Target, a bacterial SpoU-type tRNA/rRNA methyltransferase domain-containing protein (possibly one domain of it): MIDNFENEYFGIGIQNGKTPENLGVLWRSAQNLGASFIFTIGNRYAKQACDTHNAVKAMPYFHYENFEEFYKHLPKGARLVGVELTENAQPLETFNHPRRCVYLLGAEDHGLSNAAIEKSHFLVKFKSELSLNVSVAGSIVMYDRGINKPRS

Starting binder, a 94-residue minibinder: GKLYAIQLKIPAIEDNQRRIIALAKTLKEKLPEYKFSIVVFGGEEEIKLNIEIEDLTDEVVKKVKAVLEDFKENGPKFNSKFPFNFTYEVKQLN

Folding the sequences together gives this model.
């Protein structure tokens, strides 16, 4: 038997983030926008004062030492969606978000690793002359998922 | 204050990935009066899940244990033929 959670969910995380405040802000956005989990690859998040109260609720936080470990733990049936400002990424505006997916953001100064780009089932971008703060980019992606778009 | 964890050790099989997320939701639903964080660490053979709480009491341990044992028996299977097996222990983190 398949319940409704199995049919649709998403997670979001940062590869090699170096600024704990970015994860804290992303976490609050993810909670409010309906993510099922948040994660980091490489640098472990330590709880910060920007977690101003018990808003950290039912959403678990996952930490992975490296991309290979993360990829081995990708939930069965989920699509990996990398957020990258490369010419080869498809526009977010017309992206059909998978019903079950995991969004992966790269660090501001390095982006996603080559392994992450290679293994992503989809790469998405949005128009920006400069790279966006990682938590802002993640919030935009999650908002786009949630509004006025059919999911396949 | 002192930070404690009830740490679960869960086999790192594909079938358990969705169950861990479901367990986290169940803990928050069943124990809304307690402030705790759920932190999960991946691993090759074993996943560690920490239920992190300050000033842990025997009462809280008992209530968490009851939820864990019920979830082990009655939680969603997600079409797995493998039982959701895990062990757990209490440890101080700081």
């Amino acid at each position: 038997m398949i319940d409704n959670f199995e049919n649709e969910y998403f997670g979001i995380g940062i590869q090699n983030g170096k600024t704990p405040e970015n994860l804290g802000v992303l976490w609050r956005s993810a909670q409010n926008l309906g993510a099922s989990f948040i994660f980091t690859i490489g640098n472990r998040y330590a709880k910060q004062a920007c977690d101003t109260h018990n808003a950290v609720k039912a959403m678990p936080y996952f930490h992975y030492e490296n991309f290979e470990e993360f990829y081995k733990h990708l939930p069965k049936g989920a699509r990996l969606v990398g957020v990258e400002l490369t010419e080869n990424a498809q526009p977010l505006e017309t992206f059909n978000h998978p019903r079950r997916c995991v969004y992966l953001l790269g660090a501001e100064d390095h982006g996603l690793s080559n392994a992450a780009i290679e293994k992503s089932h989809f790469l998405v971008k949005f128009k920006s002359e400069l790279s966006l703060n990682v938590s802002v980019a993640g919030s935009i992606v999650m908002y786009d998922r949630g509004i006025n778009k059919p999911r396949s | 204050g002192k930070l404690y964890a009830i740490q679960l050790k869960i086999p790192a099989i594909e079938d358990n990935q969705r169950r861990i997320i479901a367990l986290a939701k169940t803990l928050k639903e069943k124990l809304p009066e307690y402030k705790f964080s759920i932190v999960v660490f991946g691993g090759e053979e074993e996943i560690k899940l920490n239920i992190e709480i300050e000033d842990l009491t025997d009462e809280v341990v008992k209530k968490v244990k009851a939820v864990l044992e019920d979830f082990k028996e009655n939680g969603p299977k997600f079409n797995s033929k493998f039982p959701f097996n895990f062990t757990y222990e209490v440890k101080q983190l700081n």

The site centered on the target strand Y61–H63. The binder's second strand paired with it through backbone hydrogen bonds from I38, V40 and G42. Alongside, the binder's first helix lay across target F5, Y9, F37, P60 and F62, a largely aromatic surface, while target H73 and K76 flanked the site. All structures and binding changes here came from computational prediction, not measurement. Mutations are always in the binder, and each variant was compared with the reference, the best design up to that point.

## Variant 1: S37→N + N79→G + F82→E

S37 in the second strand and the loop residues N79 and F82 had no steady contact with the target. Computed binding stayed about level, and the starting design remained the reference. N37 only grazed target K47 and the other two stayed out of contact, which probably explained the lack of effect.

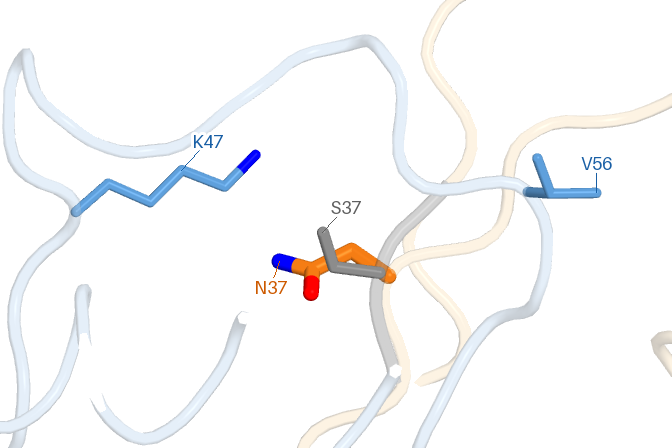
S37→N near target K47 and V56, with the old side chain in gray, the new one in orange and target residues in blue. Here and below, any dashes link polar atoms that lie close in one sampled model; the discussion ignores those that don't recur across predictions.

## Variant 2: V40→I

V40, in the middle of the paired strand, made backbone hydrogen bonds with target Y61 and H63 and packed against target F62. Isoleucine was predicted to bind far worse, with no reliable placement of the binder. It is only one carbon larger, so the space beside target F62 may have been too tight to take it without disturbing the pairing.

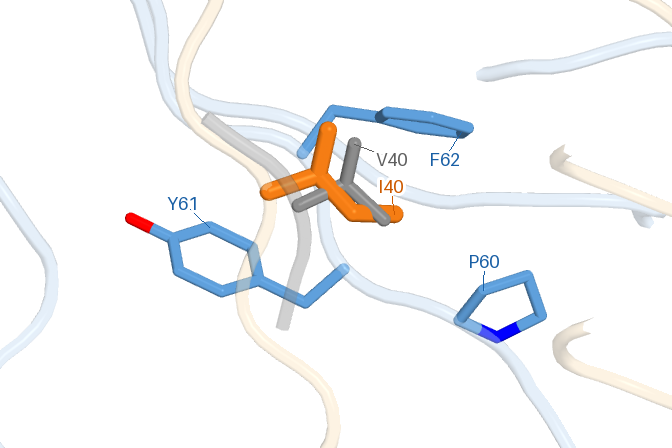
V40→I beside target P60, Y61 and F62.

## Variant 3: S37→G + N79→G + F82→L

None of these strand and loop residues steadily touched the target. The modelled interaction got much weaker, and the complex became uncertain. Contacts did not explain this. The differences from variant 1 lay at 37 and 82; glycine can destabilize a strand, but its effect could not be separated from that of L82.

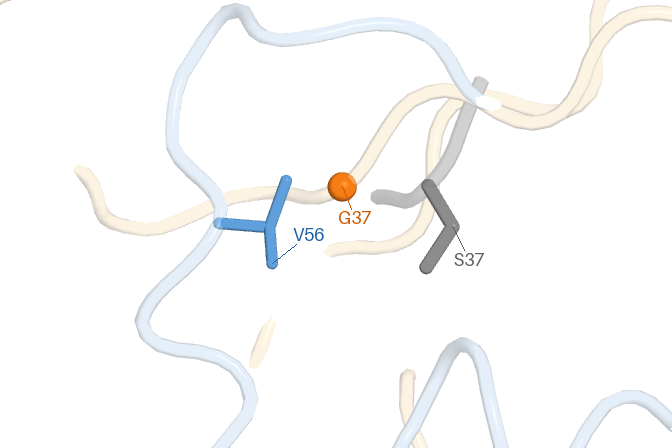
S37→G near target V56.

## Variant 4: I21→F

From the first helix, I21 reached into the cluster of target F5, F37 and F62. The mutation was expected to reduce affinity sharply, and no convincing pose emerged. Although phenylalanine often suits aromatic neighbors, its rigid ring was probably too bulky here.

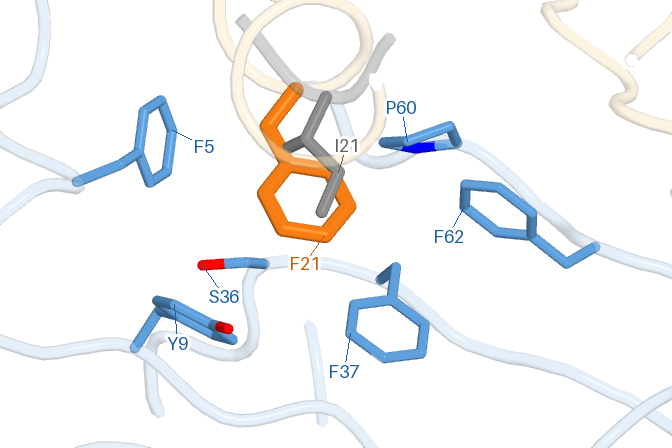
I21→F among target F5, Y9, S36, F37, P60 and F62.

## Variant 5: G1→M + V40→I + A66→K

Neither the N-terminal G1 nor A66 in the second helix had a steady target contact, while V40 paired with target Y61 and H63 and packed on target F62. Computed binding went down steeply, leaving no dependable pose. V40→I had done as much alone, so this said little about the other two mutations.

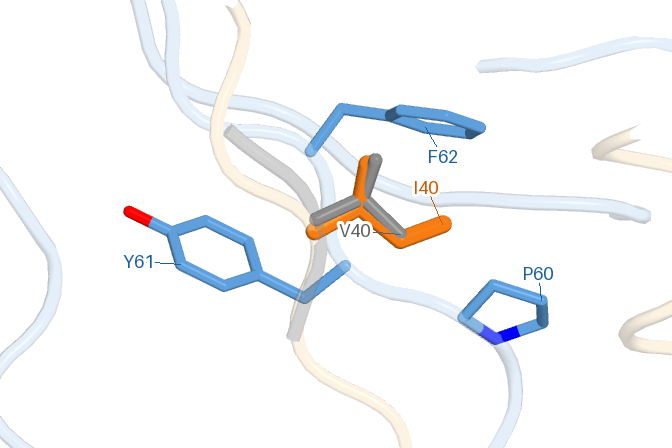
V40→I next to target P60, Y61 and F62.

## Variant 6: E14→D

E14, in the loop before the first helix, lay against target K76. Aspartate was predicted to weaken binding greatly, and the binder had no clear position. The charge was unchanged, so shorter reach or a different loop conformation may have been responsible.

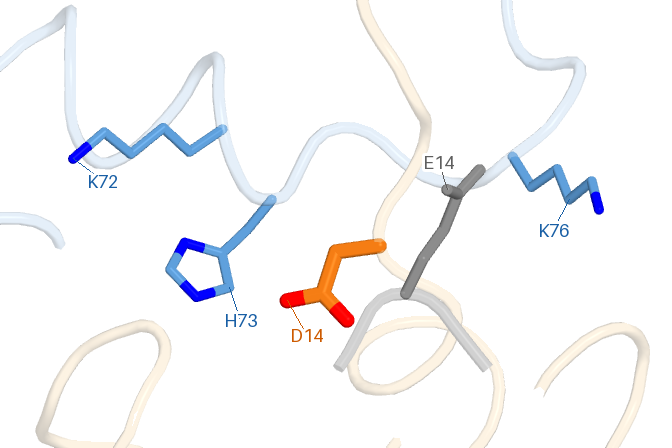
E14→D near target K72, H73 and K76.

## Variant 7: L49→M

L49 sat in the third strand, without steady target contact. The modelled interaction got stronger, and this variant became the reference. M49 did not engage the target either, so contacts offered no explanation. Flexible methionine may have adjusted the binder's own packing.

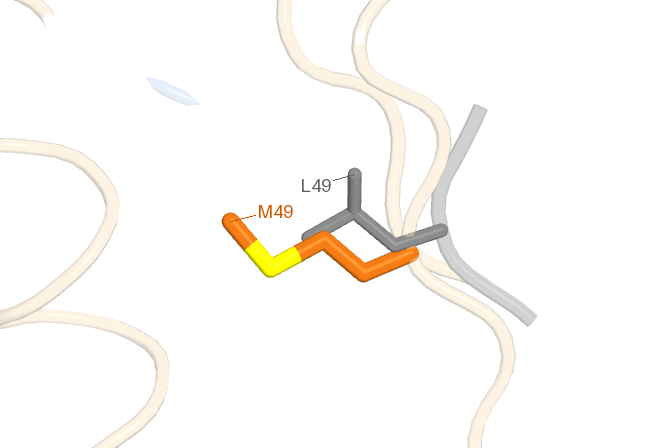
L49→M, with no target residue close enough to be drawn.

## Variant 8: N79→G

The loop residue N79 made no lasting contact with the target. Predicted affinity was essentially unchanged, so the mutation was not carried forward. G79 also stayed clear of the target, and its neutrality pointed further toward positions 37 or 82 as the cause in variant 3.

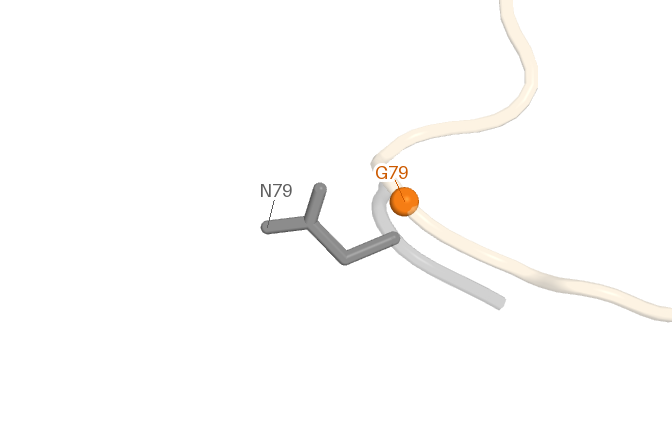
N79→G, with no target residue within the drawing range.

## Variant 9: V40→F + G43→Y + F78→M

V40 paired with the target strand and touched target F62. In the loops, the G43 backbone hydrogen-bonded to target H73, and F78 rested on target F5 and E6. This variant was predicted to bind much worse and could not be placed reliably. Crowding at 40 was a likely contributor, though tyrosine may also have strained the loop at 43, and no mutation was isolated.

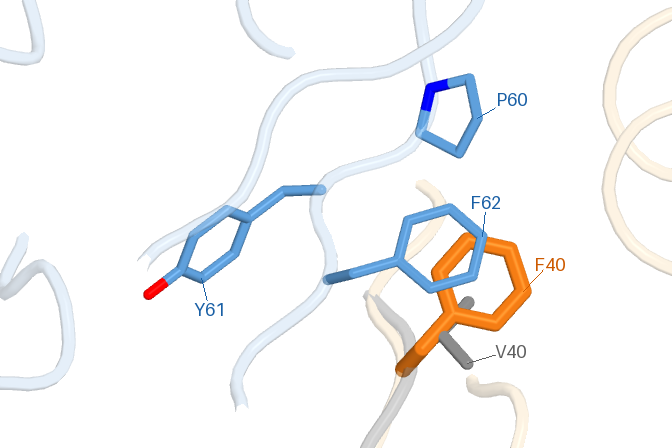
V40→F, with the variant laid onto the earlier design's pose, beside target P60, Y61 and F62.

## Variant 10: A24→V

A24, on the first helix, packed against target P60. Computed binding went down, and the reference stood. V24 still touched that proline, while binder E14 gained a salt bridge with target K76 and binder Q17 reached target F62. These added contacts did not explain the decline; the branched valine may have fitted less well or made the helix less stable.

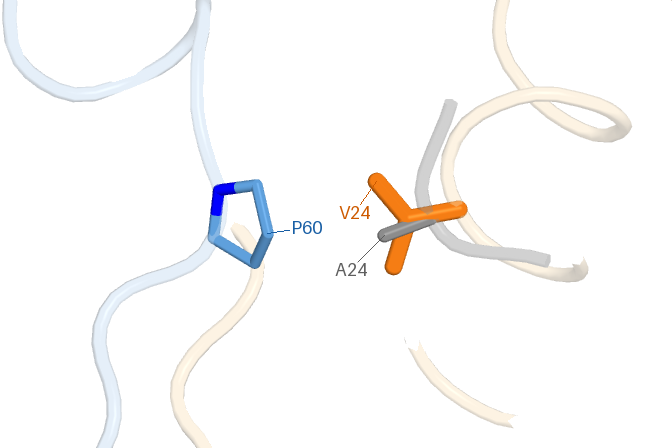
A24→V against target P60.

## Variant 11: I21→V + F78→G + F82→K

I21 contacted target F5, F37 and F62, F78 lay on target F5 and E6, and F82 had no steady partner on the target. The combination was expected to enhance affinity and became the reference, retaining M49.

The pose shifted. V21 packed on target S36, F37 and F62, G78 formed a backbone hydrogen bond with the backbone of target D3, and K82 remained out of contact. Binder D15 gained target F5, binder R18 gained target P75, and binder Q17 left target H73 and picked up target F62. Smaller side chains may have let the helix and loop settle differently, but no single mutation could be credited.

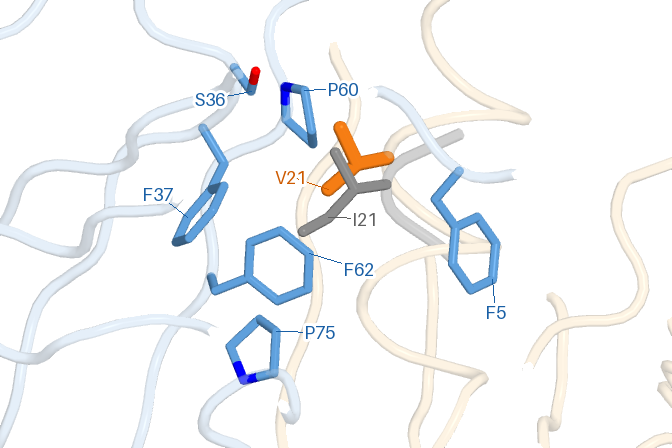
I21→V among target F5, S36, F37, P60, F62 and P75.

## Variant 12: V40→Y

In the shifted pose, V40 still bonded to the backbone of target Y61 and H63 and packed on target F62. Tyrosine was predicted to weaken binding severely, with no trustworthy complex. As with the earlier replacements here, extra bulk probably interfered with strand pairing.

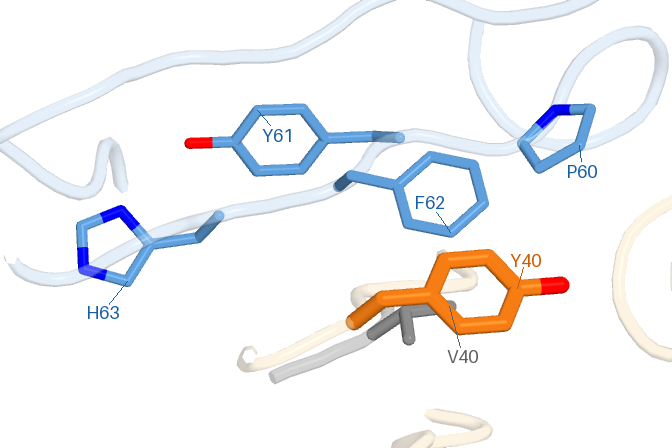
V40→Y beside target P60, Y61, F62 and H63.

## Variant 13: R19→D

R19, in the first helix, lay against target F5. Computed binding fell a long way. D19 had no steady target contact, and binder D15, R18 and V21 lost target F5, Y9 and S36, respectively. Hydrogen bonds appeared from binder D15, Q17 and G43 to target K76, Y64 and E69, but did not compensate. Short, negative aspartate probably could not replace arginine's long side chain against the ring, and it is also a poorer helix former.

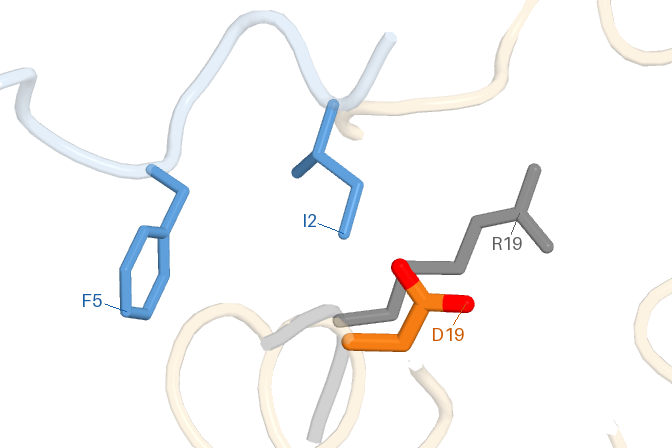
R19→D near target I2 and F5.

## Variant 14: Q17→W + K25→R + E44→Y

On the first helix, Q17 packed against target F37, F62 and P75, and K25 formed a salt bridge with target E6. The loop residue E44 held target K72 through a salt bridge and a backbone hydrogen bond. The modelled interaction became far weaker, and the pose was unresolved. Tryptophan may have crowded the helix face, and tyrosine removed the charge that paired with target K72, but their shares were unknown.

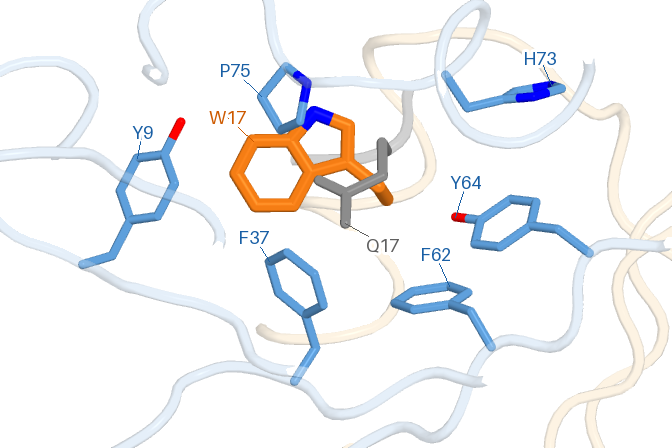
Q17→W among target Y9, F37, F62, Y64, H73 and P75.

## Variant 15: V21→A

V21 nestled against target S36, F37 and F62. Alanine was expected to reduce affinity heavily and gave no credible pose. It probably left the hydrophobic patch underfilled. Together with variant 4, this suggested a narrow size range around valine and isoleucine.

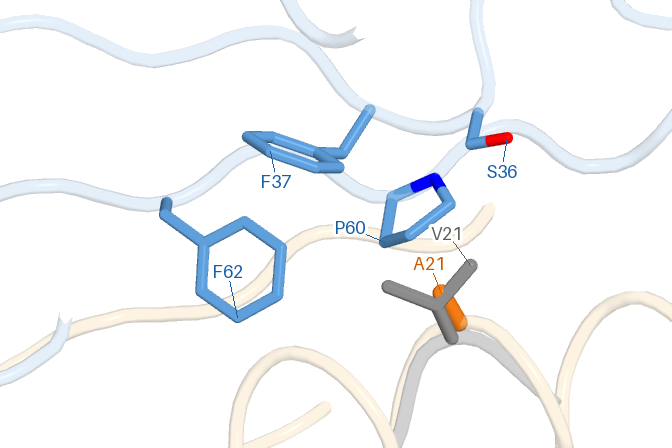
V21→A facing target S36, F37, P60 and F62.

## Variant 16: K77→S

The loop residue K77 only brushed target N4. Computed binding hardly moved, and the reference was kept. S77 made a similarly faint contact with target D3, suggesting that lysine's length and charge contributed little here.

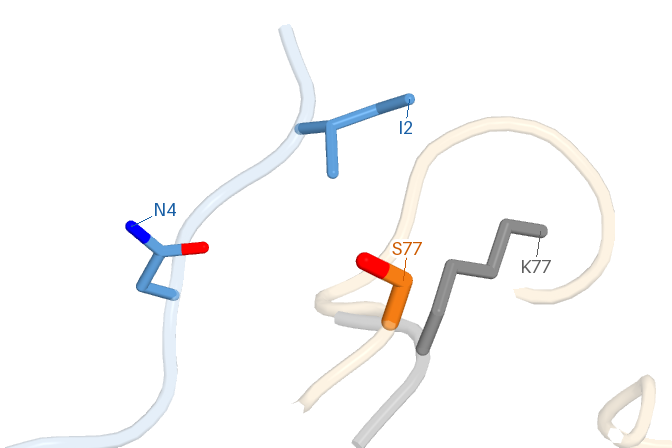
K77→S near target I2 and N4.

## Variant 17: V40→M

V40 sat against target F62, between its backbone partners, target Y61 and H63. With methionine the binder was predicted to bind far worse, and its position was uncertain. Even a flexible, unbranched side chain apparently did not fit, consistent with a size limit.

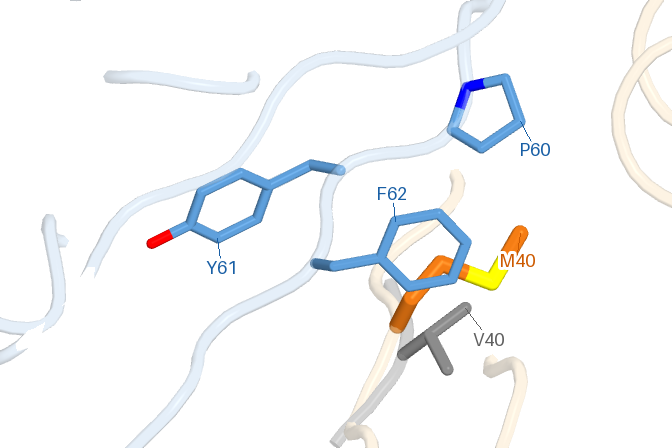
V40→M beside target P60, Y61 and F62.

## Variant 18: A24→E + K35→Y + F41→I

A24 touched target P60, the loop residue K35 skimmed target V56, and F41 in the paired strand packed on target R44 and H63. Computed binding went down drastically, with no settled pose. A charge against the proline or the loss of a flat ring against arginine and histidine could each have contributed; the combination did not distinguish them.

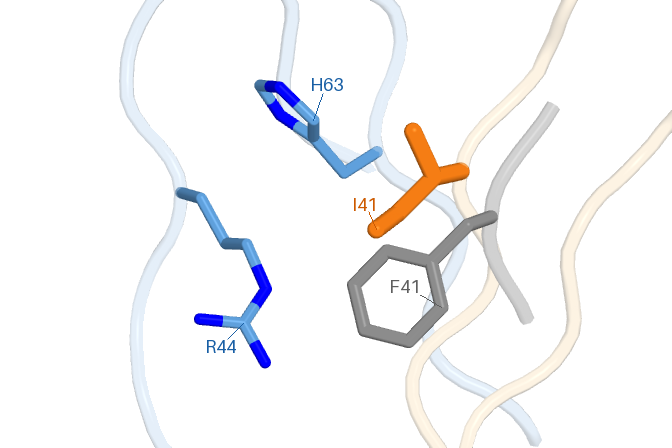
F41→I beside target R44 and H63.

## The overall best design

Variant 11 was the best design, carrying I21→V + L49→M + F78→G + F82→K. It was predicted to bind far better than the start, with a confidently modelled interface.

Final binder: GKLYAIQLKIPAIEDNQRRIVALAKTLKEKLPEYKFSIVVFGGEEEIKMNIEIEDLTDEVVKKVKAVLEDFKENGPKGNSKKPFNFTYEVKQLN

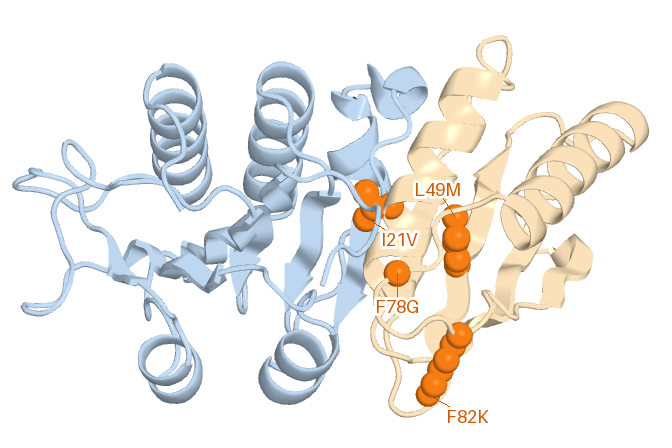
The whole final complex, with the target in pale blue, the binder in pale orange and the side chains that differ from the start as orange spheres.

## What the target wants

The predictions favored a binder strand paired with target Y61 and H63 through positions 38, 40 and 42. Valine was the preferred side chain at 40, where every replacement tried was larger and was predicted to bind far worse. On the helix, they favored valine or isoleucine at 21 against target F37 and F62, small alanine at 24 against target P60, and arginine over aspartate at 19 against target F5. Just before the helix, glutamate at 14 suited the target K76 region better than aspartate.

The best model also used binder Q17 and R18 on the aromatic surface, F41 against target R44 and H63, salt bridges from binder K25 and E44 to target E6 and K72, and backbone bonds from binder G43 and G78 to target H73 and D3. None of these positions was tested alone. Binder positions 77 and 79 tolerated the changes tried, while M49 was favored without touching the target. Above all, the predictions argued against added bulk at 21, 24 and 40, and against shortening the side chains at 14 and 19 or going below valine at 21.